The target is a ZPR1 zinc finger domain-containing protein from a Desulfurococcaceae archaeon.

Target sequence: MENSNREKLVELWEVVSKCPMCGGRLLTRDYRYNAPLVGDLIISVSKCEDCGYRHTDVFTMGSGEPRKVVYRVEVQGDDRALIVKSSTCRIEIPELGVTIEPGSYSQGYITTIEGIILDVKSIAQSICRDEKAPGDKCIEVLSLLEKAHNNEIPYTIVLYDYLGVCNIISDKKKPIYEKL

Starting minibinder: MKREYTSALRPGEIVTFEGGERAKVTADNQQAEEVTDDEREFRQEFQDALGDDAPPFDFRSLYRAYQ

Predicted complex (target, then binder):
Amino acid sequence: MENSNREKLVELWEVVSKCPMCGGRLLTRDYRYNAPLVGDLIISVSKCEDCGYRHTDVFTMGSGEPRKVVYRVEVQGDDRALIVKSSTCRIEIPELGVTIEPGSYSQGYITTIEGIILDVKSIAQSICRDEKAPGDKCIEVLSLLEKAHNNEIPYTIVLYDYLGVCNIISDKKKPIYEKL
Amino acid sequence: MKREYTSALRPGEIVTFEGGERAKVTADNQQAEEVTDDEREFRQEFQDALGDDAPPFDFRSLYRAYQ
């Protein structure tokens, strides 16, 4: 099966606004993109003509209603599920005690659950190299992250999708959607 | 061998651990990884379509899902 990404990408509109970095002219261009498994997306790319600031965001084409997206990782392979995360979504992984929040100028992206776990593990390792880090807590957190990466413990991804534009997609099972 | 970053998280995000330890994601937190020629070719299709507007996708993960 052959699919061309060029055929699925359509420019929708273009908007000029104020750059959050310098106050200059920010050009935002939105594209519609249909991806297998994921469905229709809006990809929003912003570039400031004055200072060079760039920002990229991604949205699902859903209802737009706020919701919580809950996905359980229980067996090997569940962590291949894709997360479509706009710049506005928050992620929690309760079993690991982890929260991932958007900061200033946060961007949207698409990745796997495994990718999230690997990045969190790397960040935890960096924190735990600090001599002021709590030694017992570091051992516990790093052990949990290693087990999660190896699918040795189950865990839960919770997306707080305040604008109704994020999702978790798997060909094997569906997340649970809850009202915020 | 060609190395490319495959990080999921992007700079500007804040990771908080139980107990209150926090880290802001920076470029220094990202890991370089070897990518296959097929993954690089898949990435190139997006870059050819969008040029400088190509979004920051995790192409390894997208490649696997796309197959």

Every structure and binding outcome below was computed, not measured.

The first variant changed the binder's I to L at position 14 and T to L at position 16. These strand residues made backbone hydrogen bonds with the target's E101 and T99, respectively. In the prediction, the pair appeared to have no real effect on binding, so the starting design remained the parent. Both bonds survived, and L16 added packing against T99 and E101. Pairing through the backbone probably explains the tolerance.

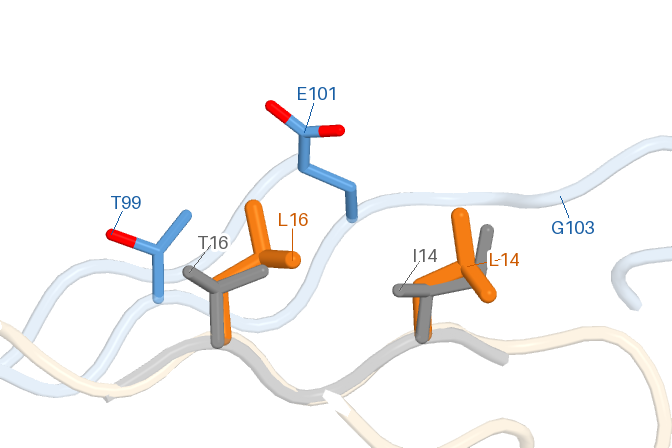
T to L at position 16 and I to L at position 14 near the target's T99, E101 and G103, with old side chains gray, new ones orange and target residues blue. The close-ups each come from a single predicted structure, whose polar contacts are dashed; only those that persist from model to model count as bonds in the text.

Next came E to P at position 18 with A to D at position 49. E18, in a loop, touched the target's G97 and shared a backbone hydrogen bond with it, while the helical A49 only grazed the target's R6 and L9. Our model estimated that the pair boosted binding, and this became the parent. P18 gave up the hydrogen bond but packed against G97 and V141, as the binder's F17 lost touch with V98 and V141. D49 formed a salt bridge with the target's K8 and a hydrogen bond with Y33. Either substitution, or both, could have been responsible.

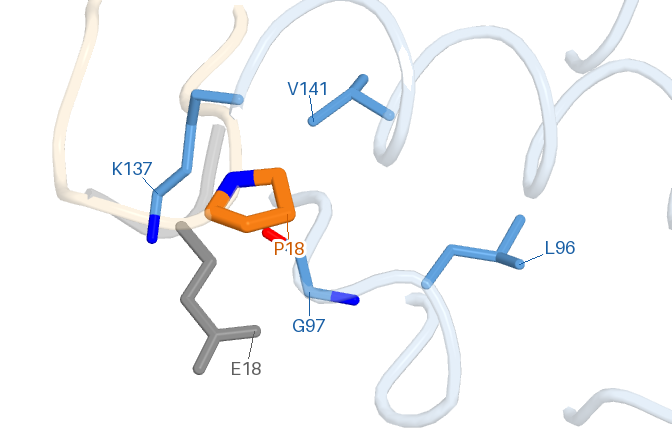
E to P at position 18, with the target's L96, G97, K137 and V141.

D to N at position 58 altered a loop residue that paired its backbone with the target's I110 and both touched and hydrogen-bonded to T111. As far as predicted binding went, the substitution was neutral, and it was not kept. N58 lost the bond to T111 but retained the packing and backbone pairing, suggesting that neither that bond nor the charge was essential.

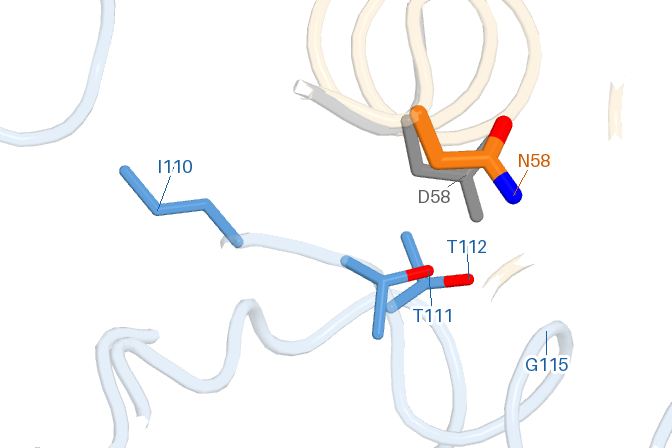
D to N at position 58, with the target's I110, T111, T112 and G115.

In the same loop, P to I at position 56 replaced a proline resting on the target's T56. According to the prediction, this variant bound far better than the parent, and it took over that role. I56 packed against the target's I43 and T56 and gained a backbone hydrogen bond with I110. Proline has no backbone NH to donate, so isoleucine plausibly extended the pairing with the target's strand while also covering a hydrophobic patch.

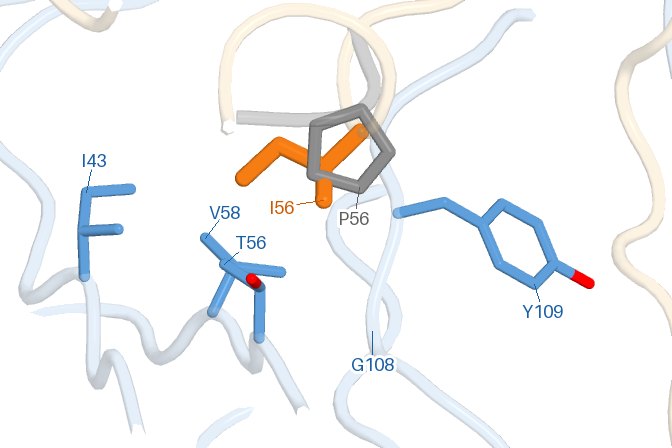
P to I at position 56, with the target's I43, T56, V58 and Y109.

D to E at position 52 lengthened a loop side chain that only brushed the target's R54. The substitution appeared to improve predicted binding and was carried forward. E52 still made little contact with R54, so the contacts did not explain the gain.

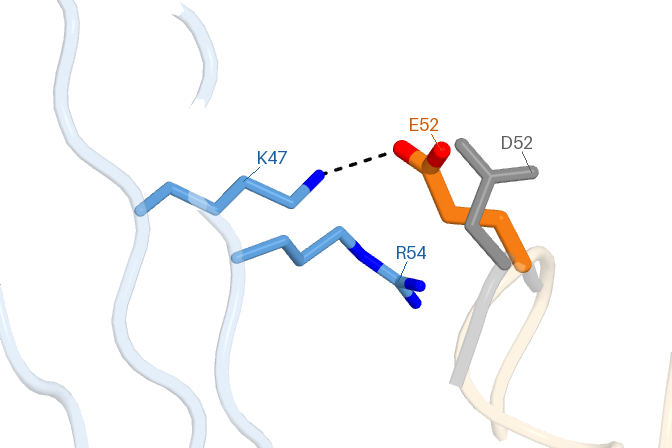
D to E at position 52, with the target's K47 and R54.

L to Q at position 62, in the binder's second helix, replaced a leucine lying against the target's T111. Our model estimated that this sharply diminished binding, and the parent stayed. Q62 found no stable contact, and the binder's first helix lost interactions with the target's K8, Y33 and L37. The leucine probably helped seat the helices in a way that a polar amide could not.

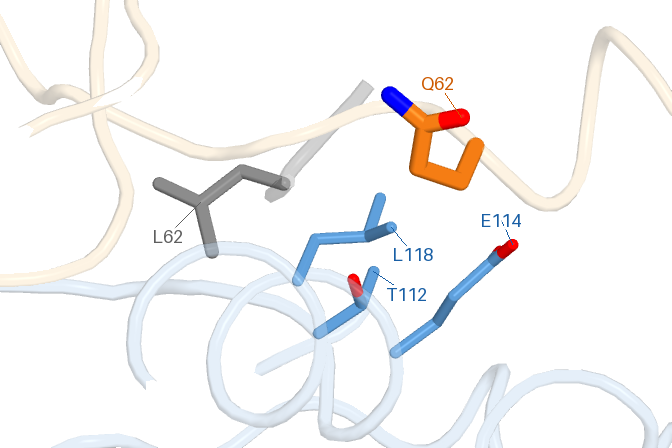
L to Q at position 62 near the target's T112, E114 and L118, with the old binder laid onto the new pose.

Nearby, R to Q at position 64 changed a residue with a salt bridge to the target's E114 and a backbone hydrogen bond to R80. For predicted binding, this was strongly detrimental, and it was dropped. Q64 merely skimmed R80, and the binder's A65 came away from that residue too. A long, positive side chain reaching E114 likely anchored this helix.

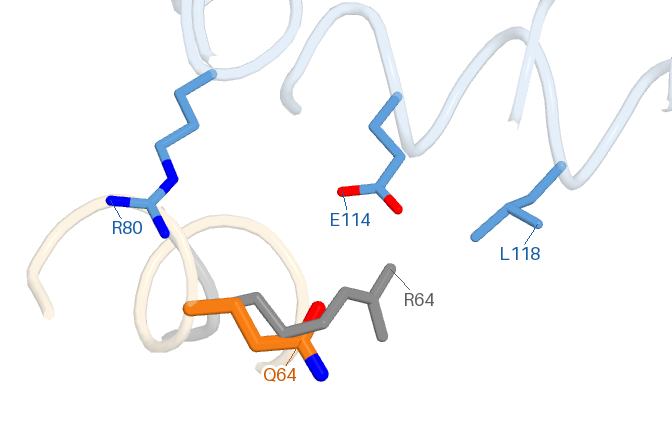
R to Q at position 64, with the target's R80, E114 and L118.

I to L at position 14 was then tried alone, at the residue whose backbone paired with the target's E101. According to the prediction, the variant bound worse than the parent and was set aside. The pairing persisted, and the binder's R22 even gained a salt bridge with E101, so the contacts offered no explanation. Beta-branched isoleucine may simply suit a strand better. The earlier neutral result with L14 involved another parent and an accompanying L16, either of which might have masked a cost.

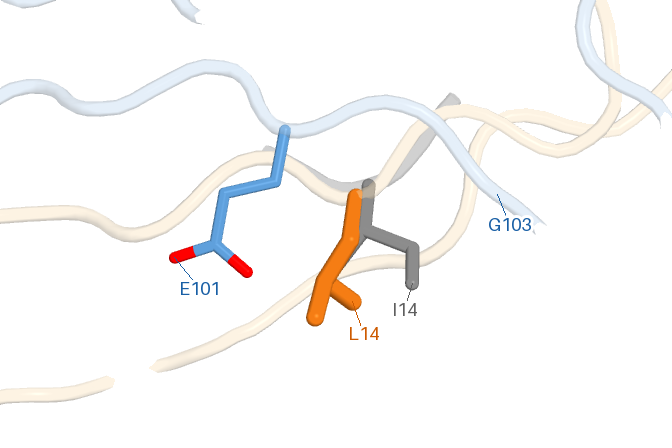
I to L at position 14, with the target's E101 and G103.

F to N at position 42, in the first helix, replaced a ring packed against the target's L37. In the prediction, this appeared to impair binding severely, and it was not adopted. The variant could not be placed reliably on the target, leaving no new contacts to interpret. A small polar residue may have cost both the hydrophobic contact and some of the binder's own packing.

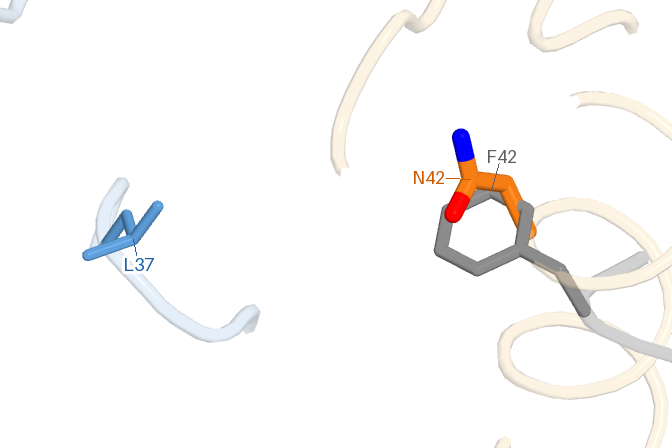
F to N at position 42, with the target's L37.

One turn along, F to Y at position 46 added a hydroxyl to a ring sitting on the target's P36. Our model estimated that this left binding about the same, so the parent was unchanged. Y46 kept the packing and added a hydrogen bond to the backbone of P36. The shared ring presumably did the useful work, with the new bond adding little.

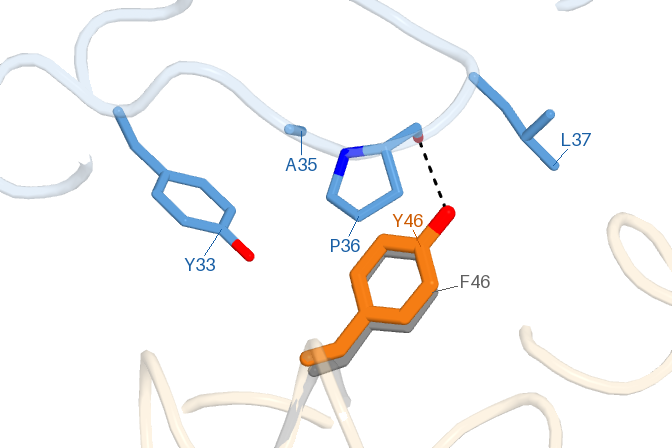
F to Y at position 46, with the target's Y33, A35, P36 and L37.

L to D at position 50, on the same helix, changed a leucine nestled against the target's L9 and Y33. As far as computed binding went, it was highly detrimental and was discarded. D50 held no lasting contact, and the binder's F42 and E45 lost their links to the target's L37 and K8. A short, charged side chain was probably a poor match for this hydrophobic surface, loosening the helix more broadly.

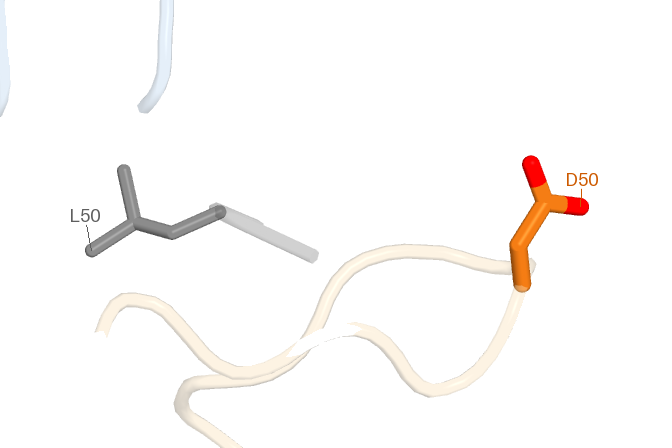
L to D at position 50, with the old binder laid onto the new pose and no target residue near enough to be drawn.

Another variant combined F to Y at position 17 with L to R at position 50. F17, on a strand, lay against the target's helical V120, I123, A124 and I127, and L50 against the target's L9 and Y33. According to the prediction, it bound far worse than the parent, which was retained. Y17 preserved the packing and added hydrogen bonds to the backbone of V120 and A124. R50 left its hydrophobic patch and sat beside the target's like-charged R29. Given the aspartate result, position 50 was the likelier cause, though the tyrosine was never tested alone.

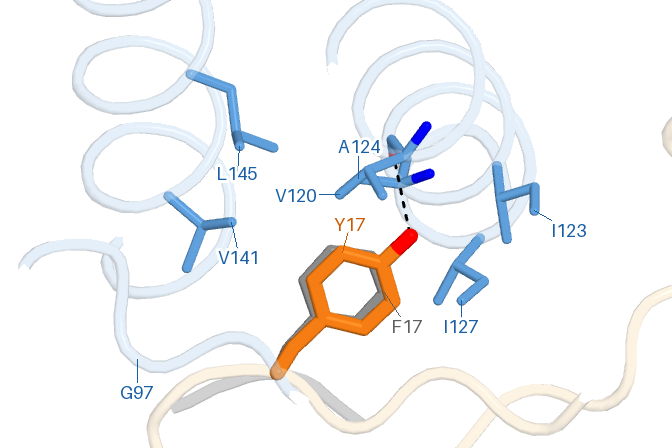
F to Y at position 17, with the target's V120, I123, A124, I127 and V141.

D to Y at position 58 revisited the residue that paired with the target's I110 and hydrogen-bonded to T111. This appeared to impair predicted binding greatly and was not kept. Y58 made no consistent contact, so even the backbone pairing was gone. Since asparagine had been tolerated, the trouble was probably the ring's bulk rather than the missing charge.

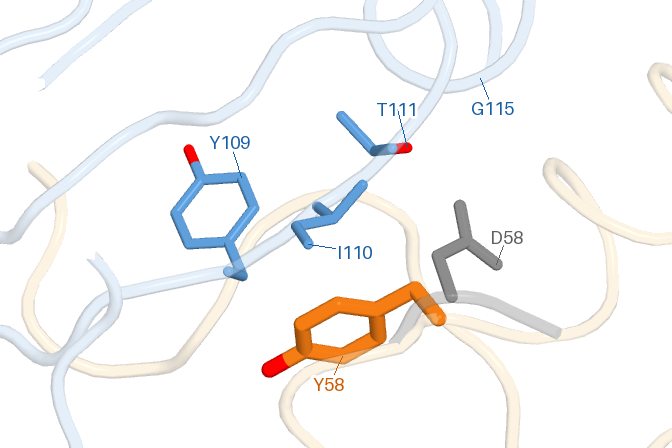
D to Y at position 58, with the target's Y109, I110, T111 and G115.

E to I at position 13 changed a strand residue that formed a salt bridge with the target's K85, hydrogen-bonded to Y109, and packed against I100 and Y109. Our model estimated that it diminished binding, and the parent stood. I13 kept only the packing on Y109. Glutamate likely fit because its carbon chain could lie on hydrophobic residues while its tip reached polar partners.

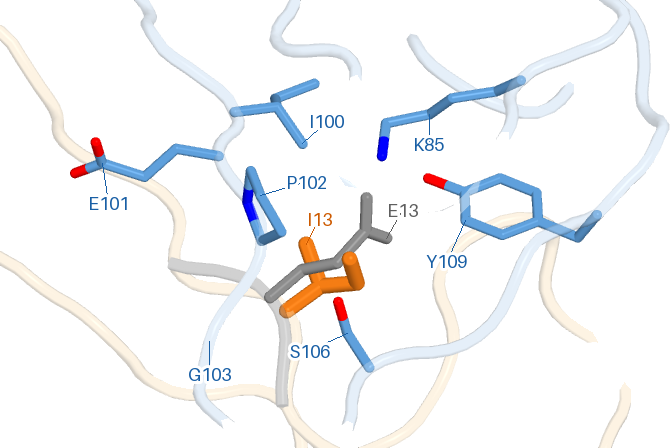
E to I at position 13, with the target's K85, I100, S106 and Y109.

E to R at position 52 reversed the charge of a residue in only fleeting contact with the target's R54. In terms of predicted binding, the substitution was neutral, and glutamate stayed. R52 packed against R54 despite their matching charges. This argued against simple charge attraction as the reason glutamate had beaten aspartate. Side-chain length or the loop's own preferences may have mattered more.

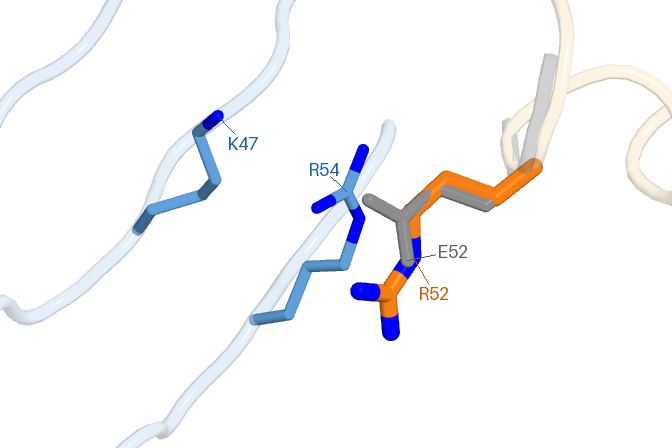
E to R at position 52, with the target's K47 and R54.

F to H at position 46 again altered the ring resting on the target's P36. According to the prediction, this variant bound much worse than the parent, and it was dropped. H46 still touched P36, but the binder's F42 lost the target's L37, and E45 lost K8 and P36. With tyrosine tolerated, the likely reading was that a smaller, more polar ring could not hold the helix in place.

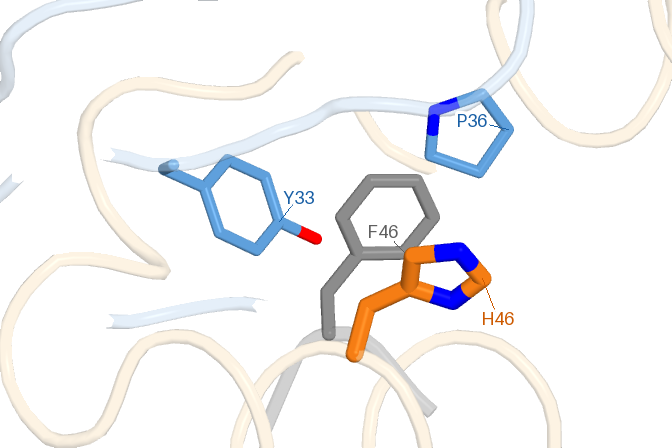
F to H at position 46, with the target's Y33 and P36.

Y to P at position 66, near the end of the second helix, replaced a ring that leaned on the target's L37. The substitution appeared to impair computed binding severely and was rejected. No trustworthy bound arrangement emerged. Proline could have distorted the helix, and it also removed the aromatic contact, so the two effects could not be separated.

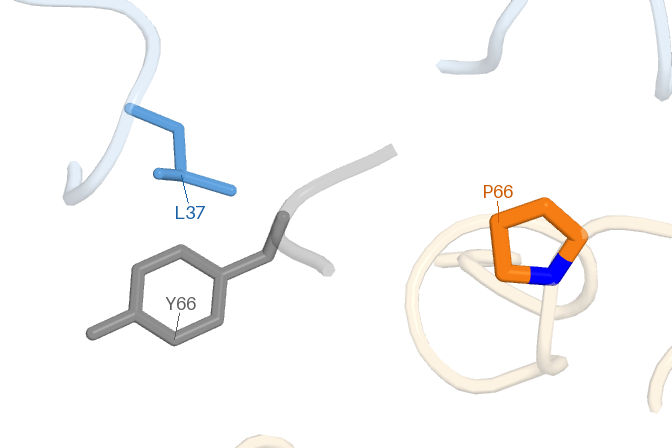
Y to P at position 66 near the target's L37, with the variant laid onto the earlier design's pose.

Q to R at position 31 changed a loop residue with no persistent target contact in the parent. Our model estimated that this boosted binding, and it was kept. R31 formed a salt bridge with the target's D119, hydrogen-bonded to the backbone of G115 and packed along L118. Arginine's reach and charge plausibly let it engage both the acidic and hydrophobic parts of that helix.

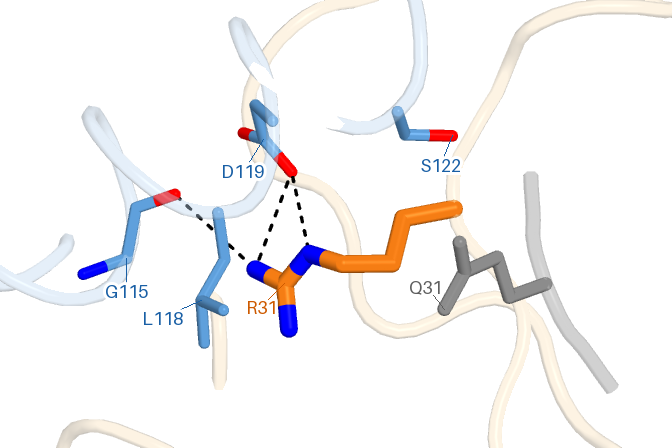
Q to R at position 31, with the target's G115, L118, D119 and S122.

That variant was the best overall, with a confidently modelled interface and far better predicted binding than the start. It carried P18, R31, D49, E52 and I56.

Final sequence: MKREYTSALRPGEIVTFPGGERAKVTADNQRAEEVTDDEREFRQEFQDDLGEDAPIFDFRSLYRAYQ

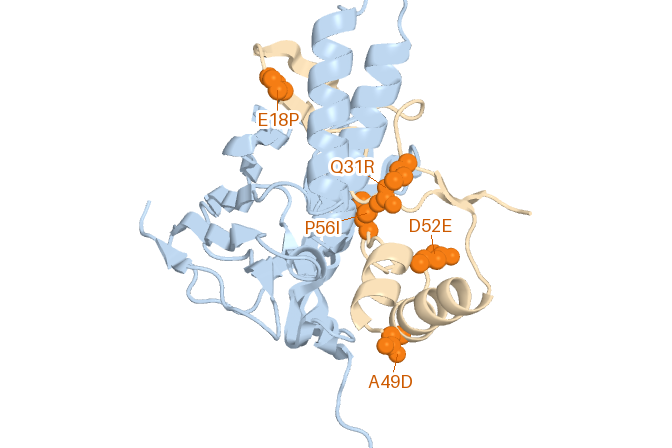
The final complex, with the target pale blue, the binder pale orange and side chains that differ from the start as orange spheres.

For this target, the predictions favored backbone pairing in two places: binder positions 12, 14 and 16 along the target's G103, E101 and T99, and positions 56 and 58 against I110. Isoleucine was preferred over leucine at 14 and strongly over proline at 56, while 58 accepted a compact D or N.

They also favored hydrophobic side chains on the binder's helices: F42 and Y66 on the target's L37, F or Y at 46 on P36, L50 on L9 and Y33, and L62 on T111. The binder's F17 covered the target's helix around I123, though its contribution was not isolated. Charges paid off where they met a partner, with the binder's E13 at the target's K85, R31 at D119 and R64 at E114. P18 and D49 were supported only as a pair, and position 52 took E or R, with E preferred over D.

The changes to avoid, by these predictions, were small polar or charged replacements at 42, 46, 50 and 62, a bulky ring at 58, proline at 66, and removal of the charge at 13 or 64.